Student: A tryptophan stands out at this site, on a loop just ahead of two glycines and an arginine. The target is molybdenum cofactor guanylyltransferase from Aneurinibacillus: MQGVILAGGKSKRMGKPKEMLELSGQTLLERTCLLLLETVGNCLVVSNNDEHSKILPDIVPVYPDKFPEQGPLGGIGTAMAHSPHQRLFIVACDMPLLTQETIAYITEQSEKADPEFDVVLPSWGGRQHPLCAIYHRRLYPVIEQLLLGGDRRIFHLLQDVKVKNIDLTPIAAYDVFYNMNTPEEYEHVRKEG

The starting design is a 94-residue minibinder: QNLQNKLTKEEFLEFFKEKMKKKGLEENEVFQELYEELKSNPDFYTEDGKIDFEKVYKVFSKKLLDLDLDIYDDFDEFFNSLQFELYLQAKKEQ

Structure prediction before any mutation:
């Protein structure tokens, strides 16, 4: 399995890139990278920011997005182009509550799942989290066709493929996949951390 | 205990209305229909009068994805913000 971080987004509401914000002396990018290294055993990063490679371990390659301005689907497609692994664990850098236990659980559920599932998709409280999910590389032709047609919406991909839903609601007290979006939210998470 | 079902009907309706107003969607026909459905449909509430987040999210996200993805993104952001507020409340109670 390939661990993947999507770190290419602009964070206009934050005034600086979300992935470079720090919790307990580490950037969100570094924290997410360590989570994947400790669970999946590897990590690659999709990013157009030259500074990201400077703060990551040398064993973590950073690739520019092959589909600029095409959103998360472009990033997933880029990761598939750079990895020989059959399955990719795609994670965004804006989930400050994400834990090693959560990633390990999702990986375990993917290993137990019918190999015909194209996506292993976690949810909490009914909310699906496609940017903390496992994708099979055979989706690359479908992703490429969506991008060529100008369709960047990840949920359009999910409508046409075989999805294994995994509900974390019974095992997590809150939405561990919460996306940090504002400076006020960052300050509260930073104080709790 | 998880945070899924901690808000009353009135608390949820007020949060929903205020968040949609801040996005300039108060006059939007789709959001008005969603608000009236939340207000009138008992299937979205538990027996003790708390909002069933999973049921609300599943029904509304499906409807909004079928109609207009930009409106879906605003709804998803609302749910994300609500989850954060509930997380903060849970941390204060510890």
């Amino acid at each position: 399995m390939q661990g993947v971080i999507l770190a290419g987004g602009k964070s206009k509401r934050m005034g600086k890139p979300k992935e470079m914000l720090e919790l307990s002396g580490q950037t969100l990018l570094e924290r997410t990278c360590l989570l994947l290294l400790e669970t999946v055993g590897n990590c690659l990063v999709v990013s157009n920011n030259d500074e990201h490679s400077k703060i990551l371990p040398d064993i973590v390659p950073v690739y520019p997005d092959k589909f600029p301005e095409q959103g998360p689907l472009g990033g997933i497609g880029t990761a598939m182009a750079h990895s020989p692994h059959q399955r990719l664990f795609i994670v965004a850098c804006d989930m400050p509550l994400l834990t090693q236990e959560t990633i390990a659980y999702i990986t375990e559920q993917s290993e137990k799942a019918d190999p015909e599932f194209d996506v292993v998709l976690p949810s909490w409280g009914g909310r699906q989290h496609p940017l903390c999910a496992i994708y099979h590389r055979r989706l690359y032709p479908v992703i490429e066709q969506l991008l060529l047609g100008g369709d960047r919406r990840i949920f359009h991909l999910l409508q046409d493929v075989k999805v294994k839903n995994i509900d974390l609601t019974p095992i997590a007290a809150y939405d561990v996949f919460y996306n940090m979006n504002t400076p006020e939210e960052y300050e509260h998470v930073r104080k709790e951390g | 205990q998880n945070l899924q079902n901690k808000l009353t009907k009135e608390e949820f309706l007020e949060f929903f209305k205020e968040k949609m107003k801040k996005k300039g969607l108060e006059e939007n026909e789709v959001f008005q229909e969603l608000y009236e459905e939340l207000k009138s449909n008992p299937d979205f509430y538990t027996e003790d009068g708390k909002i069933d987040f999973e049921k609300v999210y599943k029904v509304f996200s499906k409807k909004l994805l079928d109609l207009d993805l930009d409106i879906y993104d605003d709804f998803d952001e609302f749910f994300n913000s609500l989850q954060f507020e509930l997380y903060l409340q849970a941390k204060k109670e510890q």

How do they meet?

Tutor: All structures and binding effects here come from prediction, with nothing measured in a laboratory. The binder's helix 3 lies against that loop, Trp124 to Arg127. Its helix 4 runs from the target's Arg153 past Tyr178 to Glu192, and its N-terminal loop sits by the target's Thr169, Ala173 and Tyr174.

Student: What is the net effect of Asn2Tyr/Tyr57Glu/Tyr87Asn?

Tutor: A large predicted loss. Binder Asn2 hydrogen-bonds to the target's Thr169 backbone, Tyr57 rests on Gly126 and Arg127, and Tyr87 covers Leu97 and Tyr174. The variant has no reliable placement, so its contacts are unknown. Trading two rings for smaller polar groups plausibly costs buried surface.

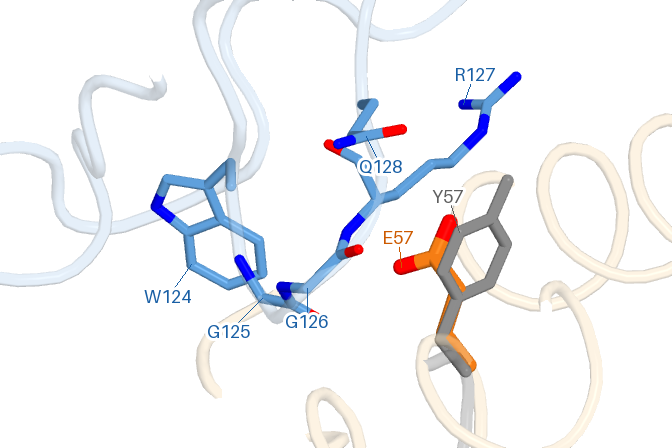
Tyr57Glu near target Gly126 and Arg127, overlaid on the earlier pose, with old side chains gray, new ones orange and target residues blue. In every panel, a dashed line is a polar contact in that particular model; the text follows the consensus of the predictions, so the two can differ.

Student: Is Gln1Arg/Leu3Asp a poorer binder than the running best?

Tutor: Yes, it is predicted to be poorer. Binder Gln1 only grazes the target's Ala173, while Leu3 shares a backbone hydrogen bond with Ala173 and leans on Tyr174. The new arrangement is uncertain, but aspartate probably suits that ring less than leucine does.

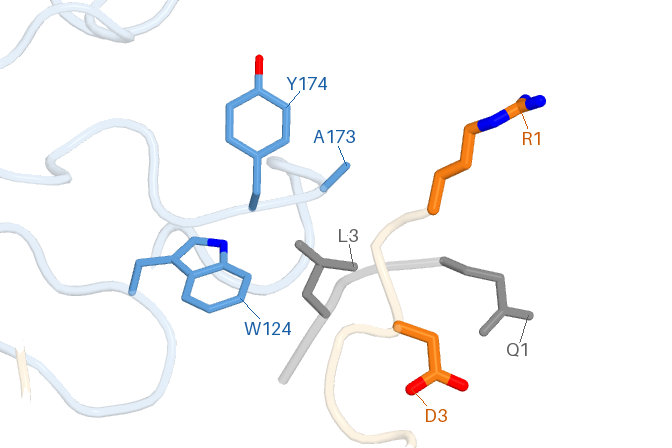
Gln1Arg/Leu3Asp near target Ala173 and Tyr174, overlaid on the earlier pose.

Student: Is binding gained or reduced with Asp70Glu/Asp76Arg?

Tutor: Greatly reduced, in the prediction. Binder Asp70 has no lasting contact, but Asp76 forms a salt bridge with the target's Arg127. No dependable pose emerges, and I suspect the charge reversal, which would set arginine against arginine.

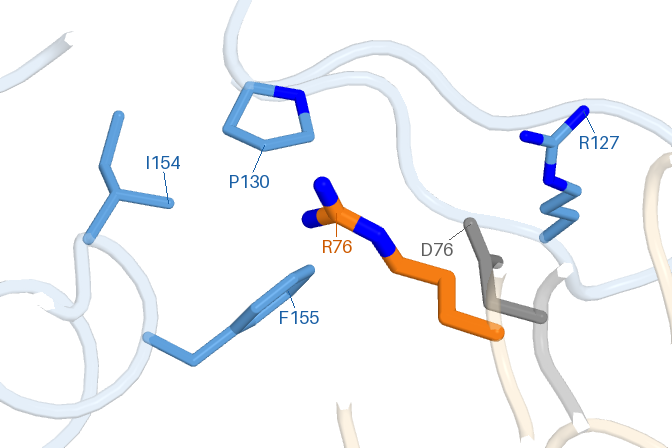
Asp76Arg near target Arg127 and Phe155, overlaid on the earlier pose.

Student: Is Glu54Arg/Leu88Tyr an improvement on the running best?

Tutor: No, a big predicted step backward. Binder Glu54 lies on the target's Gly125 and Gly126, near the like-charged Asp167, and Leu88 meets His188. Arginine might seem a good partner for Asp167, yet the variant finds no convincing fit. Either larger side chain could be crowding its site.

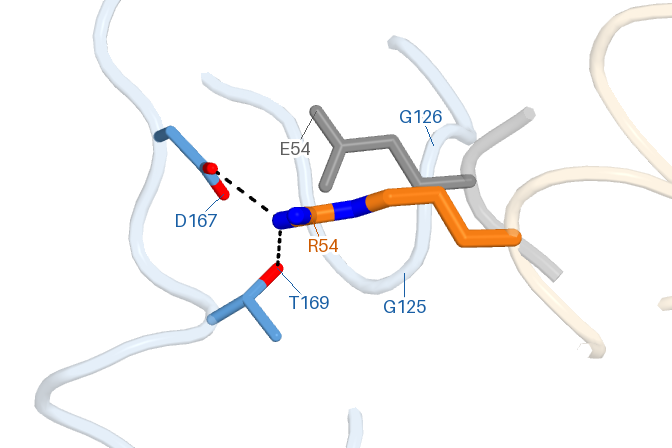
Glu54Arg beside target Gly125, Gly126 and Asp167.

Student: What does Gln1Trp/Lys91His do overall?

Tutor: It gives a net loss in predicted binding, with the pose unresolved. Binder Gln1 has little contact to lose, whereas Lys91 lies against the target's Glu192. Histidine is shorter and mostly neutral, so it may complement that acid less well.

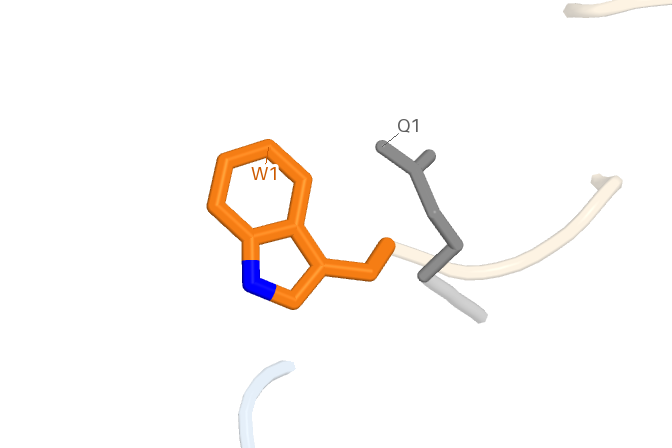
Gln1Trp, with no target residue near enough to draw.

Student: Does Glu54Thr/Tyr72Glu bind more poorly than the running best?

Tutor: Yes, by the prediction, and its placement is unclear. Threonine removes the binder's charge near the target's Asp167, but the other swap takes the Tyr72 ring off the target's Phe155 and offers an acid instead. Any benefit at 54 could be hidden by that cost.

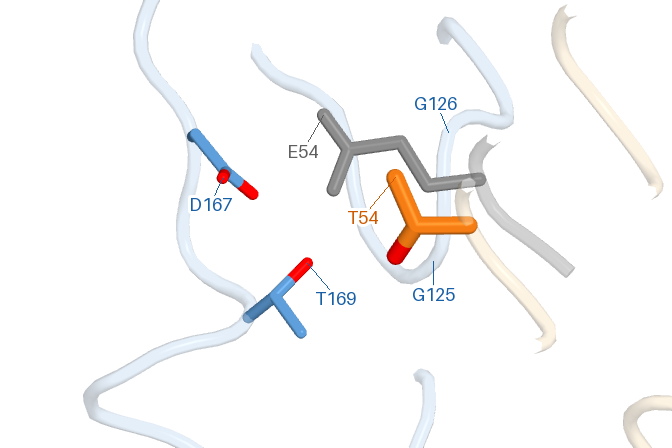
Glu54Thr beside target Gly125, Gly126 and Asp167.

Student: Do we gain or lose binding with Tyr87Phe/Ala90Tyr?

Tutor: We gain, in the prediction. Binder Phe87 keeps the contacts with the target's Leu97 and Tyr174 while shedding a hydroxyl. Ala90 had no consistent partner, but Tyr90 reaches Ala173 and Tyr174. Two rings now flank the target's tyrosine, probably burying more nonpolar surface, though neither swap can take sole credit. This becomes the running best.

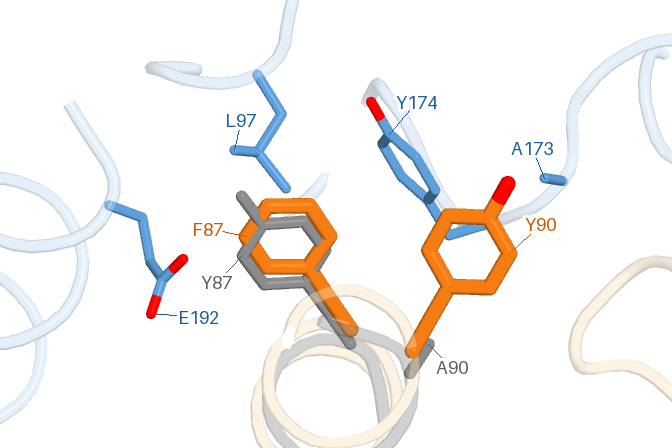
Tyr87Phe/Ala90Tyr with target Leu97, Ala173, Tyr174 and Glu192.

Student: Does Asp73Glu/Lys91Pro improve on it?

Tutor: No, it is a predicted step backward, without a trustworthy pose. Binder Asp73 only brushes the target's Arg153 in this design, and glutamate keeps its charge. Proline seems the likelier problem, since it removes the lysine beside the target's Glu192 and tends to disrupt helices.

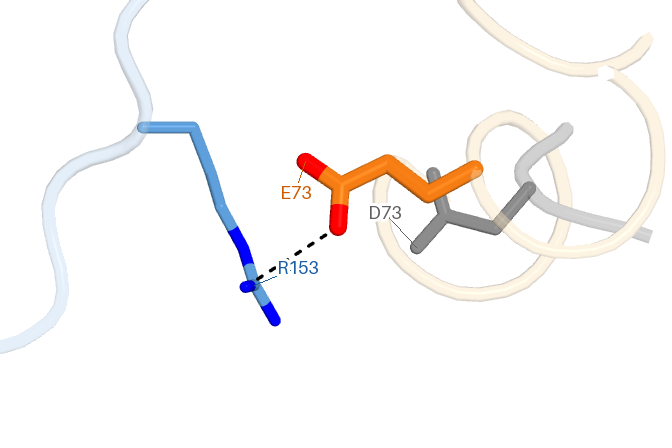
Asp73Glu near target Arg153.

Student: What is the net result of Leu69Ala/Asp70Arg/Asp76Trp?

Tutor: A heavy loss in modelled binding. Binder Leu69 rests on the target's Arg153, Asp70 skims it, and Asp76 pairs with Arg127. The new contacts can't be established, but the swaps shrink the leucine, put a positive charge near Arg153 and remove the acid facing Arg127. Any of these could hurt.

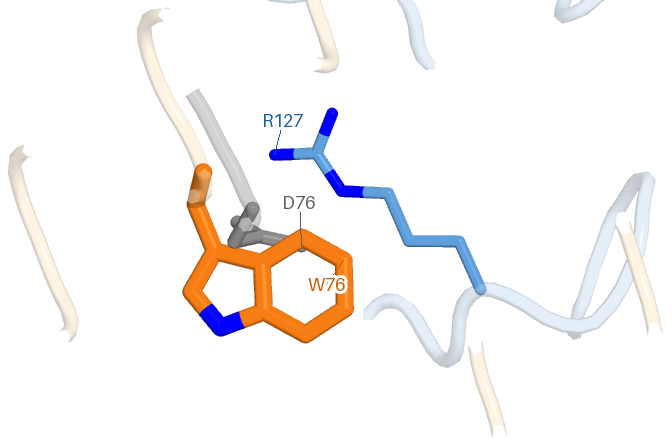
Asp76Trp near target Arg127.

Student: Is Phe53Tyr/Glu54Ser/Gln83Ala a poorer binder than the running best?

Tutor: No, it is predicted to be better. Binder Phe53 hardly reached the target's Gly125, whereas Tyr53 lies against both Gly125 and Trp124. Ser54 stays on Gly125 without bringing a negative charge near Asp167. Ala83 keeps Asp175 but gives up Trp124, which binder Asn2 also leaves. Better cover of the tryptophan loop and less repulsion may outweigh those losses. All three swaps carry forward.

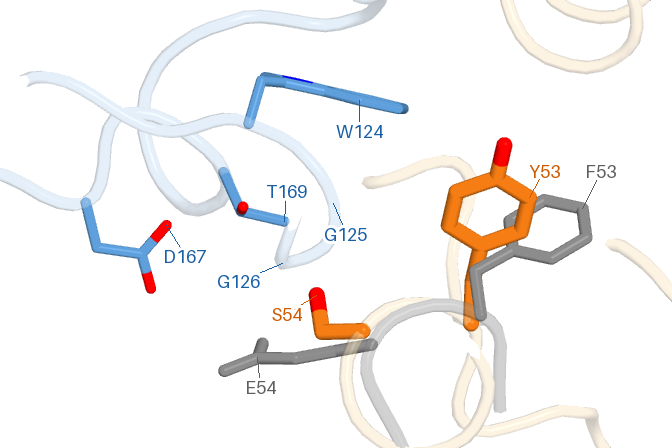
Phe53Tyr/Glu54Ser with target Trp124, Gly125 and Asp167.

Student: Is binding gained or reduced with Tyr57Gln/Asp73Lys/Glu77Arg?

Tutor: Sharply reduced, as computed. Binder Gln57 loses the tyrosine's hold on the target's Gly126 and Arg127, and Lys73 loses the salt bridge that Asp73 makes with Arg153 in the running best. The binder shifts: position 77, once just touching Asn181, now meets Thr39 and Gly41. Binder Asn2 and Gln4 leave Thr169, and Tyr53 leaves Trp124. Turning two acids into bases probably suits this arginine-bearing surface badly.

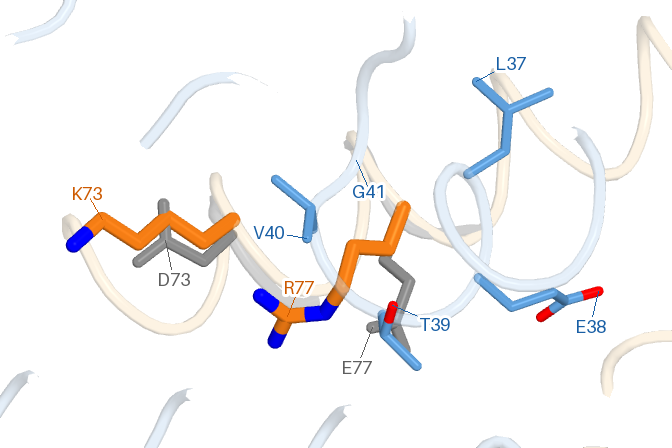
Asp73Lys/Glu77Arg with target Thr39 and Gly41 drawn, and the old binder overlaid on the new pose.

Student: Would Lys58Ile/Leu65Asn/Leu69Ile be an improvement?

Tutor: No, the prediction is a step backward. Binder Ile58 keeps the contact with the target's Gly126, and Ile69 sits more firmly on Arg153 than the leucine did. But Asn65 no longer holds Phe155. Losing a hydrophobic partner for that ring is the likeliest cost.

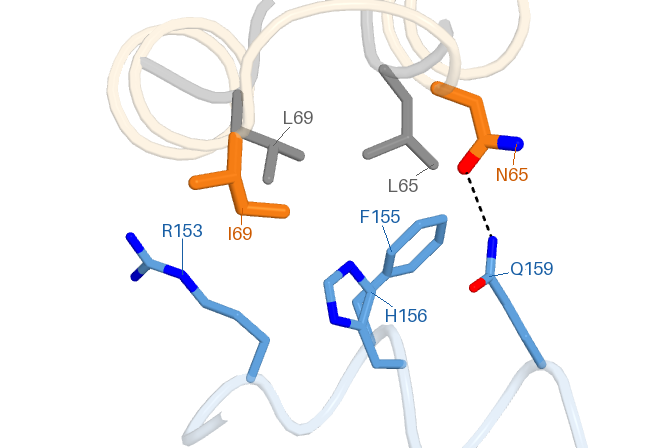
Leu65Asn/Leu69Ile near target Arg153 and Phe155.

Student: What is the net effect of Ser54Glu/Phe87Tyr/Tyr90Glu?

Tutor: A predicted loss. Binder Glu54 adds contact with the target's Gly126 but restores the charge near Asp167. Tyr87 keeps Leu97 and Tyr174 but lacks the Glu192 contact that Phe87 now makes. Glu90 still reaches Ala173 and Tyr174, though an acid is presumably a poorer cover for them than a ring.

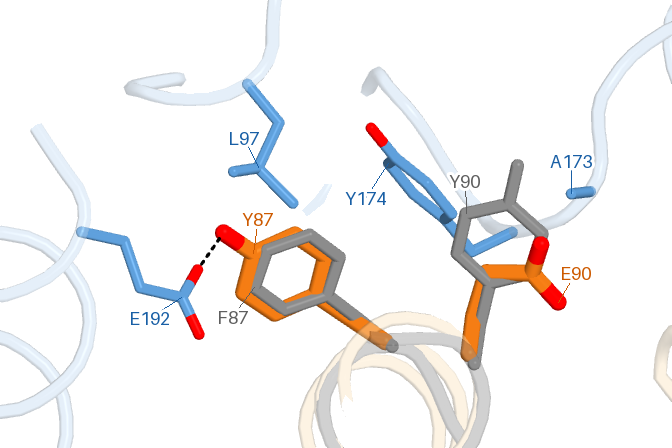
Phe87Tyr/Tyr90Glu with target Leu97, Ala173, Tyr174 and Glu192.

Student: Is Ser54Glu/Ala83Gln/Phe87Tyr weaker than the running best?

Tutor: Yes, far weaker in the prediction. Positions 54 and 87 behave as in the previous variant. Binder Gln83 regains the target's Trp124, but Tyr53 loses it, and Asn2 and Gln4 let go of Thr169. Glutamine may compete with Tyr53 for room at the tryptophan, which would explain the value of a small residue at 83.

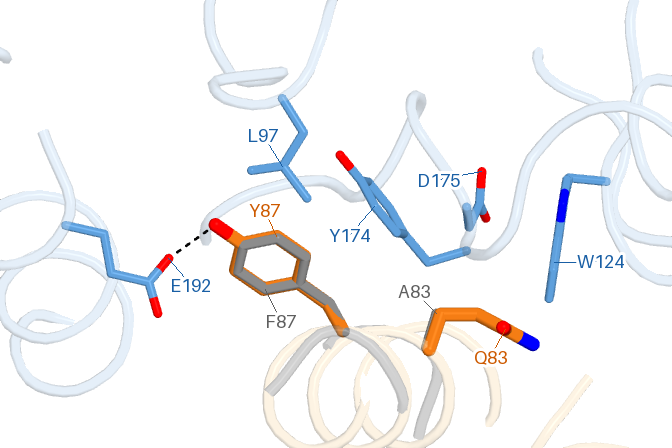
Ala83Gln/Phe87Tyr with target Trp124, Tyr174 and Asp175.

Student: Is binding gained or reduced with Gln4Ala/Asn28Ser?

Tutor: Gained, as modelled. Binder Ala4 gives up the glutamine's contact with the target's Thr169 and only grazes Trp124, while Asn2 settles back against Trp124. Position 28 has no regular target contact either way. A smaller side chain may let the N-terminal loop seat better, but the contacts explain this only partly. Both swaps join the running best.

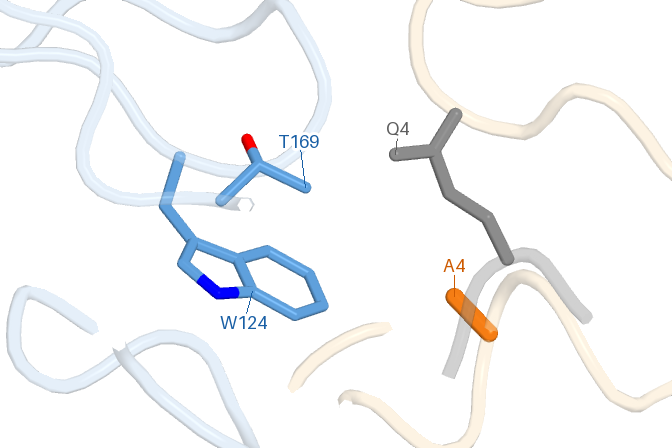
Gln4Ala near target Trp124 and Thr169.

Student: Does Glu26Asp/Leu69Glu improve on the running best?

Tutor: No, it is a predicted step backward. Binder position 26 stays clear of the target. Leu69 lies against both Arg153 and Phe155, whereas Glu69 forms a salt bridge with Arg153 and leaves Phe155. Binder Asp76 also loses its packing against Arg127. An exposed salt bridge apparently doesn't repay the lost packing.

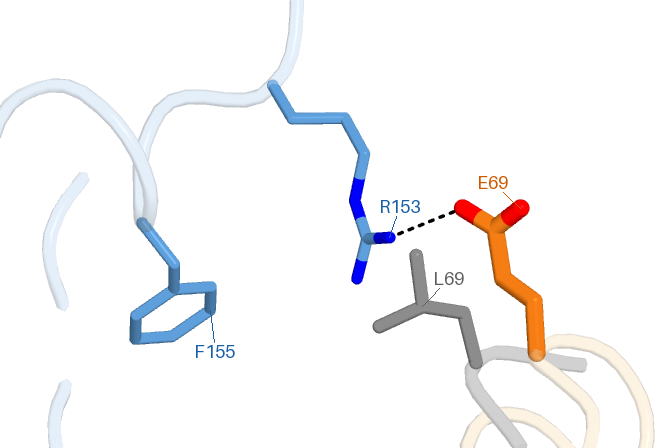
Leu69Glu near target Arg153 and Phe155.

Student: Which design is best overall?

Tutor: The one carrying Gln4Ala/Asn28Ser/Phe53Tyr/Glu54Ser/Gln83Ala/Tyr87Phe/Ala90Tyr. It is predicted to bind far better than the start, with a confidently modelled interface. Its sequence is: QNLANKLTKEEFLEFFKEKMKKKGLEESEVFQELYEELKSNPDFYTEDGKIDYSKVYKVFSKKLLDLDLDIYDDFDEFFNSLAFELFLQYKKEQ

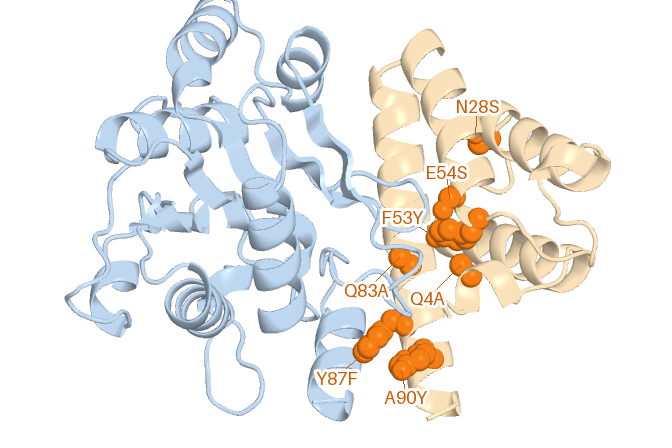
The final complex, with the target pale blue, the binder pale orange and side chains that differ from the start as orange spheres.

Student: So what does this target want from a binder?

Tutor: The swaps came in groups, so preferences at single positions are inferences. The predictions favor aromatic rings at binder 87 and 90 around the target's Tyr174, and tyrosines at 53 and 57 along the loop from Trp124 to Arg127. Nearby, they favor small residues at binder 4, 54 and 83, with Asn2 and Leu3 hydrogen-bonding to the target's backbone at Thr169 and Ala173.

They also favor binder aspartates at 73 and 76 facing Arg153 and Arg127, leucines at 65 and 69 on Phe155, and lysine at 91 beside Glu192. Two central binder residues go untested: Asn80, which hydrogen-bonds to Arg127 and the Asn179 backbone, and Phe84, which nestles among Tyr178, Glu185, His188 and Val189.

The predictions argue against positive charges facing the target's arginines, an acid near its Asp167, proline in the binder's helix 4, and polar replacements for the side chains that cover the target's Phe155 and Tyr174.